# Designing a nanobody against PurS

The target is phosphoribosylformylglycinamidine synthase subunit PurS from a Chloroflexota bacterium.

Target sequence: MVDYYCCFIGGNIIDTWTYCSNVNFFVWKLTLKAKIYISLKPTVSDPEGITIRGALHKLGFDNVKDVRAGKFIELDVEDGEESEINQQVTEMCQKLLSNPIIEDFNFEIQNT

Starting nanobody, numbered sequentially rather than by an antibody scheme: QVQLQESGGGLVQAGGSLRLSCAASGSIYSIDPGGWYRQAPGKEREFVAAIDSDGRTYYADSVKGRFTISRDNAKNTVYLQMNSLKPEDTAVYYCAVTLYGLDRELYWGQGTQVTVSS

In silico complex, binder last:
Amino acid sequence: MVDYYCCFIGGNIIDTWTYCSNVNFFVWKLTLKAKIYISLKPTVSDPEGITIRGALHKLGFDNVKDVRAGKFIELDVEDGEESEINQQVTEMCQKLLSNPIIEDFNFEIQNT
Amino acid sequence: QVQLQESGGGLVQAGGSLRLSCAASGSIYSIDPGGWYRQAPGKEREFVAAIDSDGRTYYADSVKGRFTISRDNAKNTVYLQMNSLKPEDTAVYYCAVTLYGLDRELYWGQGTQVTVSS
């Protein structure tokens, strides 16, 4: 049933399919995308949001009650264990990407 | 290790002014960013004001227009100018800072009492 042909890659039998799936998974695991969302803490006034709200009202969008602006950061990370990547991205946010006095962050790790 | 020294608290009449200072010691780097929180008896600690590394300022709605935050990087000091004080501003005011660098842990002062009498 299984033969050496599966090791050459490019066949479409059960062993080749399993090998090709593993190779594709390994290649895709070389790069991960972190989508990072940074926002002001709820109790912090947002001067940019206040300005945007005023401008929206001047344009006729009077039903807008509040505006909160934030930052969105995407970065490509080389692969690794999910828990290690989560820890690294958390550290990046804590050390650089967010201001811990006034901001909160969250992120998603995606294969793409 | 960073140590924070708040000063400038005290008793003041309603409508009066106070200027709080928070000086960091034991660090080579500038304070960046810096901020103030306050806690009244029986209440949770709440945000008051902050200044970021670009000099942008942030305020709680309850103090906007009355309080002004500023920073003197040469002295590693953050200031809070409090004008038009109200009895509702009575609280212990805490300095909160982080240091420029890879380890941006949040540091708190011991607090300074501000009491606004009517």
């Amino acid at each position: 049933m299984v033969d050496y042909y599966c090791c050459f890659i490019g066949g479409n039998i059960i062993d080749t399919w399993t090998y090709c799936s593993n190779v594709n998974f390994f290649v895709w695991k070389l790069t991960l995308k972190a989508k990072i969302y940074i926002s002001l803490k709820p109790t912090v006034s947002d001067p940019e949001g206040i300005t945007i709200r005023g401008a929206l009202h001047k344009l006729g969008f009077d039903n807008v009650k509040d505006v909160r602006a934030g930052k969105f950061i995407e970065l490509d990370v080389e692969d690794g264990e999910e828990s290690e990547i989560n820890q690294q991205v958390t550290e990046m946010c804590q050390k650089l990407l967010s201001n811990p006095i006034i901001e909160d962050f969250n992120f998603e790790i995606q294969n793409t | 290790q960073v140590q924070l020294q708040e000063s400038g608290g005290g008793l003041v009449q309603a409508g009066g002014s106070l200027r709080l200072s928070c000086a960091a010691s034991g660090s080579i780097y500038s304070i960046d960013p810096g901020g103030w929180y306050r806690q009244a008896p029986g209440k949770e600690r709440e945000f008051v004001a902050a200044i970021d590394s670009d000099g942008r300022t942030y305020y709680a709605d309850s103090v906007k227009g009355r309080f002004t935050i500023s920073r003197d990087n040469a002295k590693n000091t953050v200031y809070l100018q409090m004008n038009s004080l109200k009895p509702e501003d009575t609280a212990v005011y805490y300095c909160a800072v982080t240091l420029y660098g890879l380890d941006r842990e949040l540091y708190w002062g011991q607090g300074t009492q501000v009491t606004v009498s009517s």

All structures and outcomes here are computed predictions, untested by experiment.

## Candidate 1: G35K

Relative to the starting design, the first running best, G35K makes the predicted interaction with the target much weaker. The binder's Gly35, in CDR1, only grazes target Ile101, and with lysine there the complex has no reliable arrangement. A long, charged side chain probably fits poorly beside this hydrophobic residue. Gly35 stays.

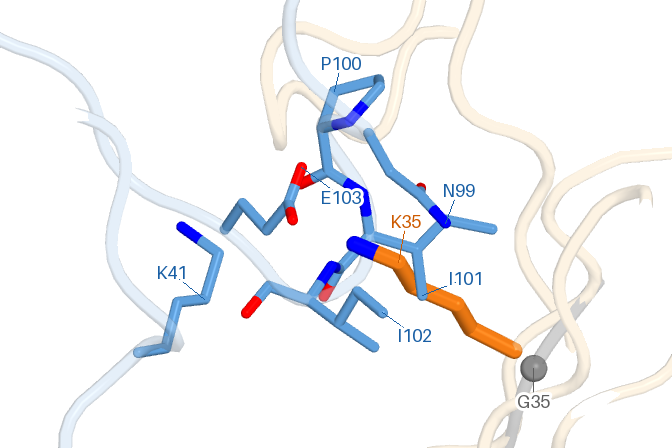
G35K overlaid on the earlier pose near target Asn99 to Glu103, with the old side chain gray, the new one orange and target residues blue. The close-ups each come from a single predicted structure, whose polar contacts are dashed; some don't hold up in repeat predictions, and the text doesn't count them.

## Candidate 2: Y58N and L102F

Y58N and L102F, compared with the running best, produce much looser predicted binding. The binder's Tyr58, in CDR2, rests against target Leu40, Val44 and Ile102, while its Leu102, in CDR3, has no lasting contact. The mutant cannot be placed with confidence. Replacing an aromatic ring with a small amide on a hydrophobic patch is a plausible cause, but the paired mutations cannot be separated. Both are dropped.

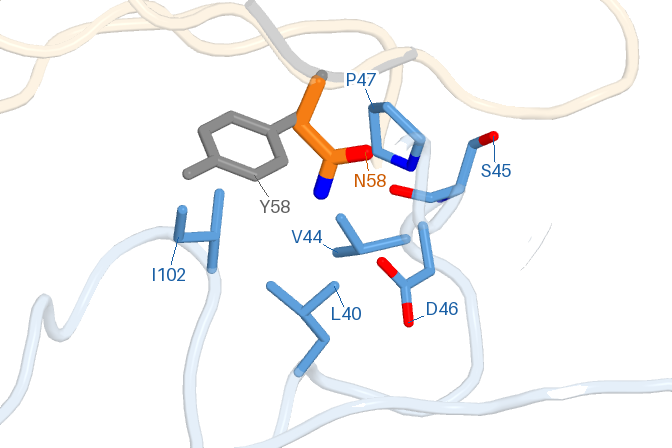
Y58N overlaid on the earlier pose, with target Leu40, Val44, Pro47 and Ile102.

## Candidate 3: D32S

D32S is a large predicted regression from the running best. The binder's Asp32, in CDR1, makes no consistent contact with the target, yet serine leaves the binding mode uncertain. The contacts do not explain this result, and the mutation is set aside.

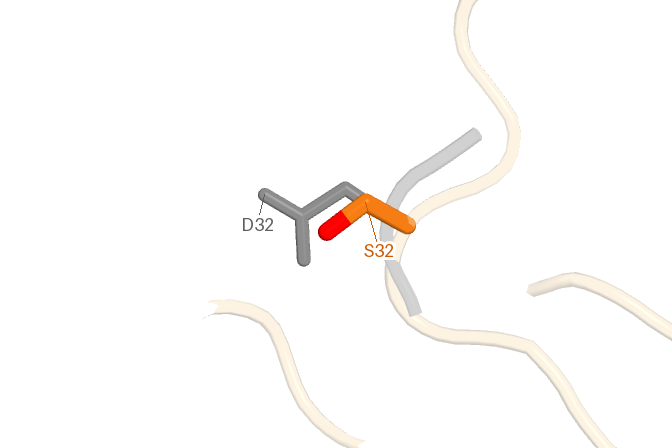
D32S overlaid on the earlier pose, with no target residue close enough to draw.

## Candidate 4: D103A

Bearing D103A, the binder is predicted to bind much less strongly. Its Asp103, in CDR3, lightly brushes target Lys95, and the alanine variant finds no dependable position on the target. Opposite charges attract even without close packing, so the missing carboxylate may matter more than the light contact suggests. Asp103 is retained.

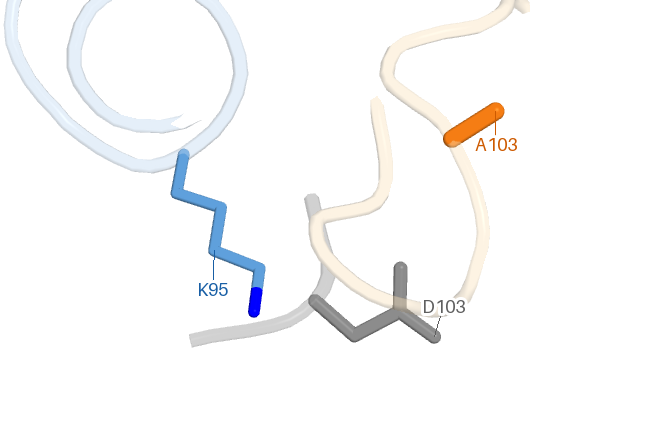
D103A overlaid on the earlier pose beside target Lys95.

## Candidate 5: T98Y

Relative to the running best, T98Y makes the modelled interaction far weaker. The binder's Thr98, in CDR3, sits against target Pro100; with tyrosine, no well-defined complex emerges. The site likely accommodates a compact side chain more easily than a large ring. Thr98 stays.

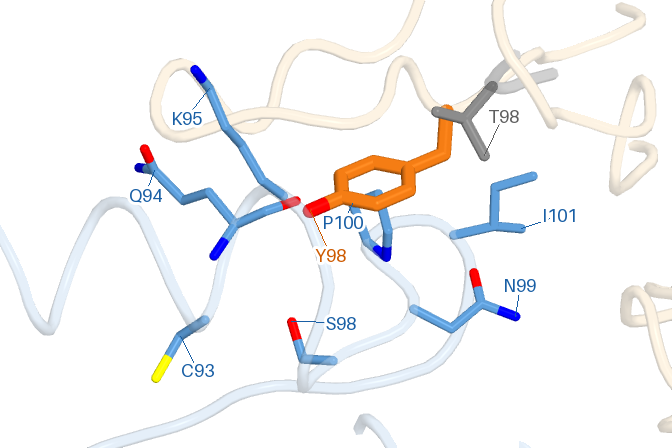
T98Y overlaid on the earlier pose, with target Lys95, Asn99, Pro100 and Ile101.

## Candidate 6: A50N, Y58V and Y59L

A50N, Y58V and Y59L, all in CDR2, produce much looser predicted binding than the running best. The binder's Ala50 lies at the edge of contact with target Ile101 and Ile102, Tyr58 covers the hydrophobic patch, and Tyr59 forms a backbone-to-backbone hydrogen bond with target Ser45. The mutant's placement is unresolved. Lost aromatic surface and an amide beside the isoleucines could each contribute. None is carried forward.

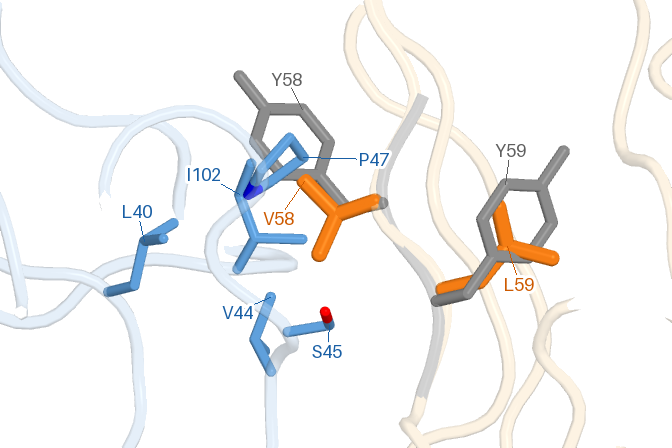
Y58V and Y59L overlaid on the earlier pose, with target Leu40, Val44, Ser45, Pro47 and Ile102.

## Candidate 7: P33D, G34S and L106I

P33D, G34S and L106I together are a predicted improvement on the running best. In the binder's CDR1, Pro33 contacts target Asn99 and Ile101, whereas Asp33 contacts only Asn99, a polar partner suited to a carboxylate. Ser34 skims target Ile101 as glycine did. In CDR3, Ile106 keeps leucine's contact with Ile101 and also reaches target Pro100, perhaps because its different branching fits this nonpolar surface better. No single mutation can take the credit, and all three enter the new running best.

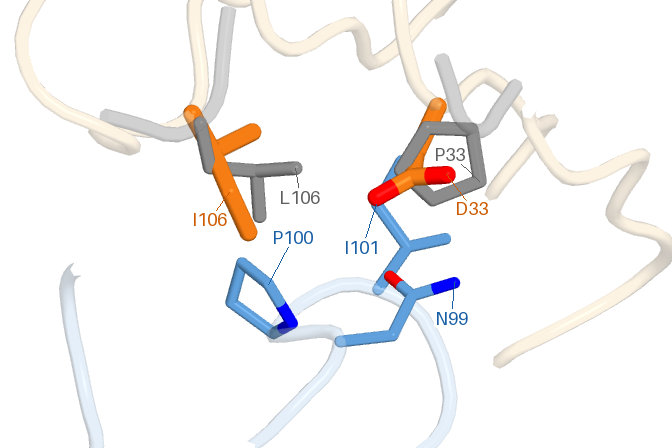
P33D and L106I beside target Asn99, Pro100 and Ile101.

## Candidate 8: A50L

Bearing A50L, the binder is expected to bind much less strongly than the running best. Its Ala50 makes only marginal contact with target Ile101 and Ile102, and leucine leaves the docking uncertain. Leucine matches these neighbors chemically, so a shortage of room is the likelier problem. Ala50 is kept.

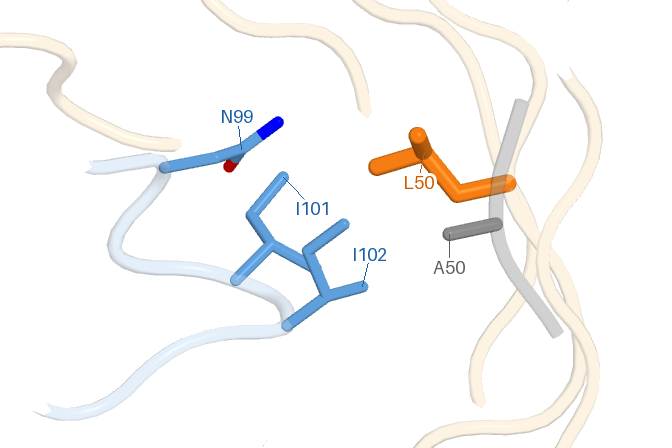
A50L beside target Asn99, Ile101 and Ile102.

## Candidate 9: S34T

Relative to the running best, S34T makes the predicted interaction neither appreciably stronger nor weaker. Serine and threonine at binder position 34 both just graze target Ile101. The extra methyl group appears to be tolerated without adding useful contact, and Ser34 remains.

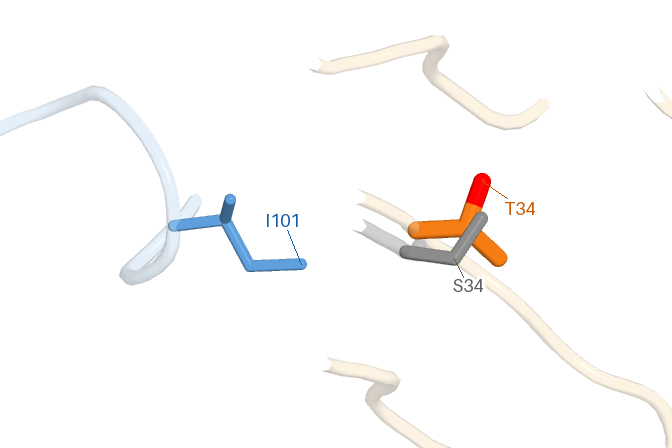
S34T beside target Ile101.

## Candidate 10: V97A, D103N and R104E

V97A, D103N and R104E, all in CDR3, produce far looser computed binding than the running best. Before mutation, the binder's Val97 brushes target Ile101 and Asp103 forms a salt bridge with target Lys95. Its Arg104 lies against Lys95 and hydrogen-bonds to the backbone of target Leu96 and Ser98.

The mutant has no trustworthy binding mode. Asparagine lacks the charge for a salt bridge, and glutamate cannot donate hydrogen bonds to backbone carbonyls as arginine can. Either change could contribute, as could the smaller residue at 97. All are discarded.

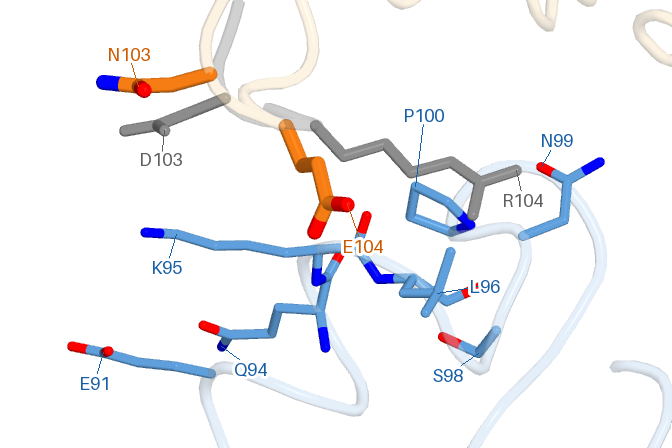
R104E and D103N overlaid on the earlier pose, with target Lys95, Leu96 and Ser98.

## Candidate 11: D32S and D54S

D32S and D54S are a predicted improvement on the running best. Neither binder position, in CDR1 and CDR2 respectively, holds a consistent target contact before or after. The gains appear elsewhere: binder Asp33 hydrogen-bonds to target Asn99, Asp103 settles against target Lys95, and Arg104 adds a backbone-to-backbone hydrogen bond with Lys95.

Removing negative charge may act indirectly, through loop shape or electrostatics. D32S alone fared badly in the starting design, so its effect may depend on D54S or on the mutations adopted since. Both serines join the running best.

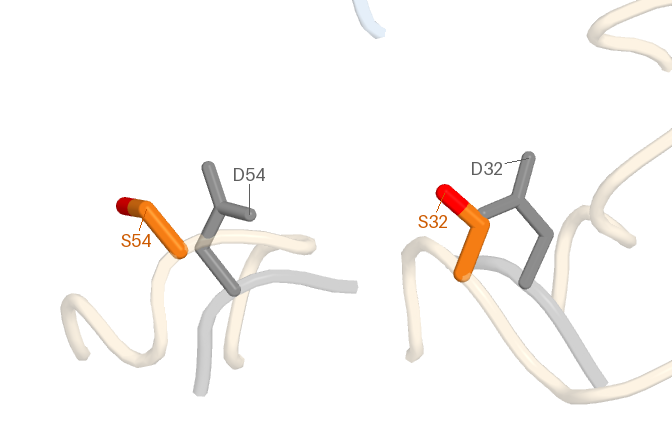
D32S and D54S, with no target residue close enough to draw.

## Candidate 12: Y59V, T98L and R104Q

Bearing Y59V, T98L and R104Q, the binder is predicted to bind much less strongly. In the running best, its Tyr59 bonds to the backbone of target Ser45, Thr98 meets target Pro100, and Arg104 lies along the target from Lys95 to Pro100, hydrogen-bonding to the backbone. The mutant cannot be reliably positioned. Shorter, neutral glutamine probably cannot reproduce arginine's network, though the other mutations may share responsibility. None is kept.

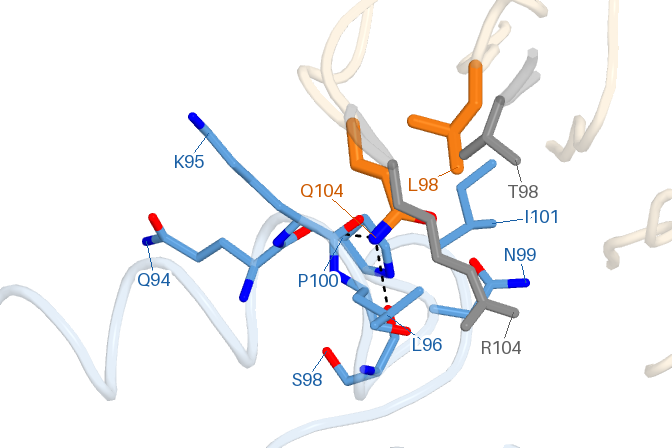
R104Q and T98L beside target residues Gln94 to Leu96 and Ser98 to Ile101.

## Candidate 13: S34I and D103N

Relative to the running best, S34I and D103N make the modelled interaction much weaker. Binder Ile34, like serine, only skims target Ile101. Asn103 loses both the salt bridge and the packing that aspartate has with target Lys95. Binder Arg104 also loses its backbone bond to Lys95 and its packing against target Ser98, although Thr98 gains contact with Ile101.

Together with D103A, this suggests that the negative charge helps anchor CDR3, but an effect of Ile34 cannot be excluded. Both mutations are dropped.

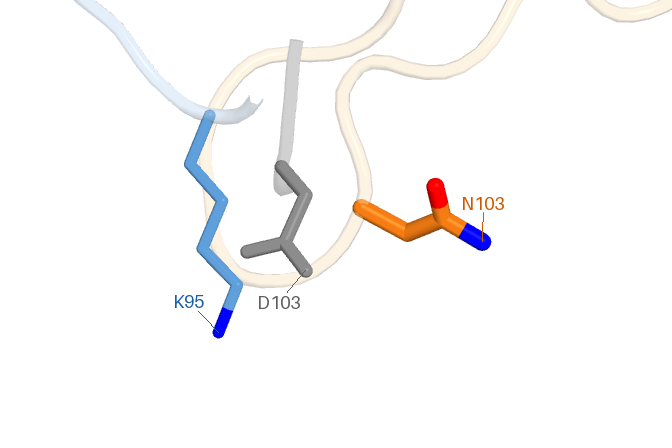
D103N beside target Lys95.

## Candidate 14: Y59W

Y59W, compared with the running best, produces tighter predicted binding. Binder Trp59 preserves the backbone-to-backbone hydrogen bond with target Ser45, adds further hydrogen bonding from its backbone to that residue, and rests against Ser45 and target Pro47. The neighboring Tyr58 now reaches Pro47 too.

Proline rings pair well with aromatic surfaces, and the broader indole seems to outweigh the loss of hydrogen bonds from binder Asp61 and Lys64 to Ser45. Trp59 enters the running best.

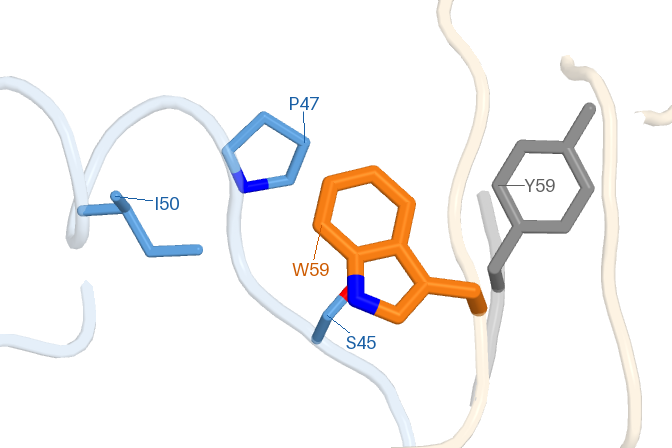
Y59W beside target Ser45, Pro47 and Ile50.

## Candidate 15: T98M

T98M is a large predicted regression from the running best. Binder Met98 touches target Asn99 and Ile101 as well as Pro100, which threonine already reaches. However, binder Asp103 loses its packing against target Lys95, and Arg104 loses its packing against target Ser98 and Asn99. The longer side chain seems to gain contact at the expense of the rest of CDR3, consistent with the poor showing of tyrosine and leucine here. Thr98 stays.

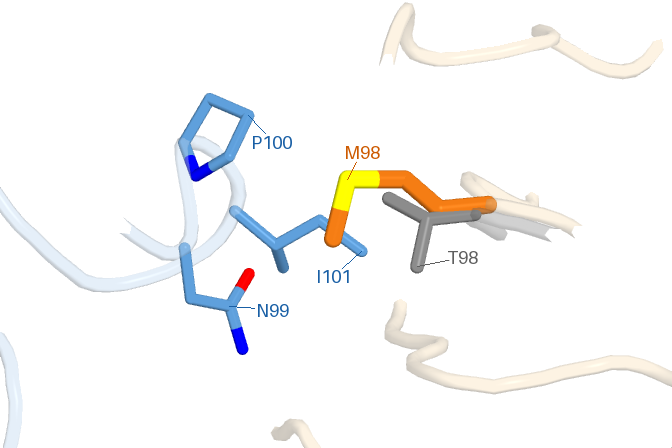
T98M beside target Asn99, Pro100 and Ile101.

## Candidate 16: D52Y

Bearing D52Y, the binder is expected to bind much less strongly than the running best. Its Asp52, in CDR2, is only just in contact with target Asn99, and tyrosine leaves the complex poorly defined. The ring may crowd the interface, but so light a contact does not settle the cause. Asp52 is retained.

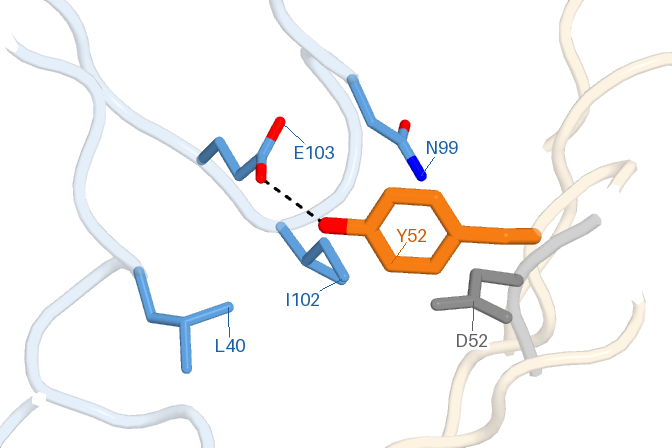
D52Y beside target Leu40, Asn99, Ile102 and Glu103.

## The resulting design

The best design overall is candidate 14, which carries D32S, P33D, G34S, D54S, Y59W and L106I. It is predicted to bind far better than the starting nanobody, with moderate confidence in the modelled interface.

Final sequence: QVQLQESGGGLVQAGGSLRLSCAASGSIYSISDSGWYRQAPGKEREFVAAIDSSGRTYWADSVKGRFTISRDNAKNTVYLQMNSLKPEDTAVYYCAVTLYGLDREIYWGQGTQVTVSS

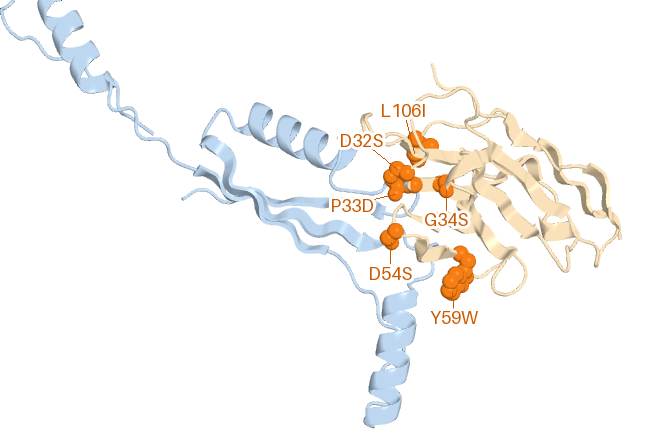
The final complex, with the target pale blue, the binder pale orange and the side chains that differ from the start as orange spheres.

## What the target wants from a binder

The predictions favor a binder that grips two stretches of PurS. On the first, from Leu40 to Pro47, they favor aromatic side chains. Binder Phe47 and Tyr58 cover target Val44 and nearby Ile102, with Tyr58 extending to Leu40 and Pro47. Binder Trp59 bonds to target Ser45 through its backbone and joins Arg56 against Pro47.

On the second, from Lys95 to Ile102, they favor specific polar partners around compact nonpolar contacts. Binder Asp103 supplies a negative charge for target Lys95, and Arg104 hydrogen-bonds to the target backbone there. Binder Asp33 bonds to target Asn99, and framework Tyr37 to the backbone of target Ile101. Binder Ala96, Thr98 and Ile106 fit against the surface formed by Pro100 and Ile101.

The predictions disfavor larger side chains at binder positions 35, 50, 52 and 98, even when they add contact, and removal of the charge at 103. Replacing Tyr58 or Arg104 also appears risky, although both were changed only alongside other mutations. Serine or threonine serves at position 34, while the serines at 32 and 54 are favored only as a pair in the background where they were tried.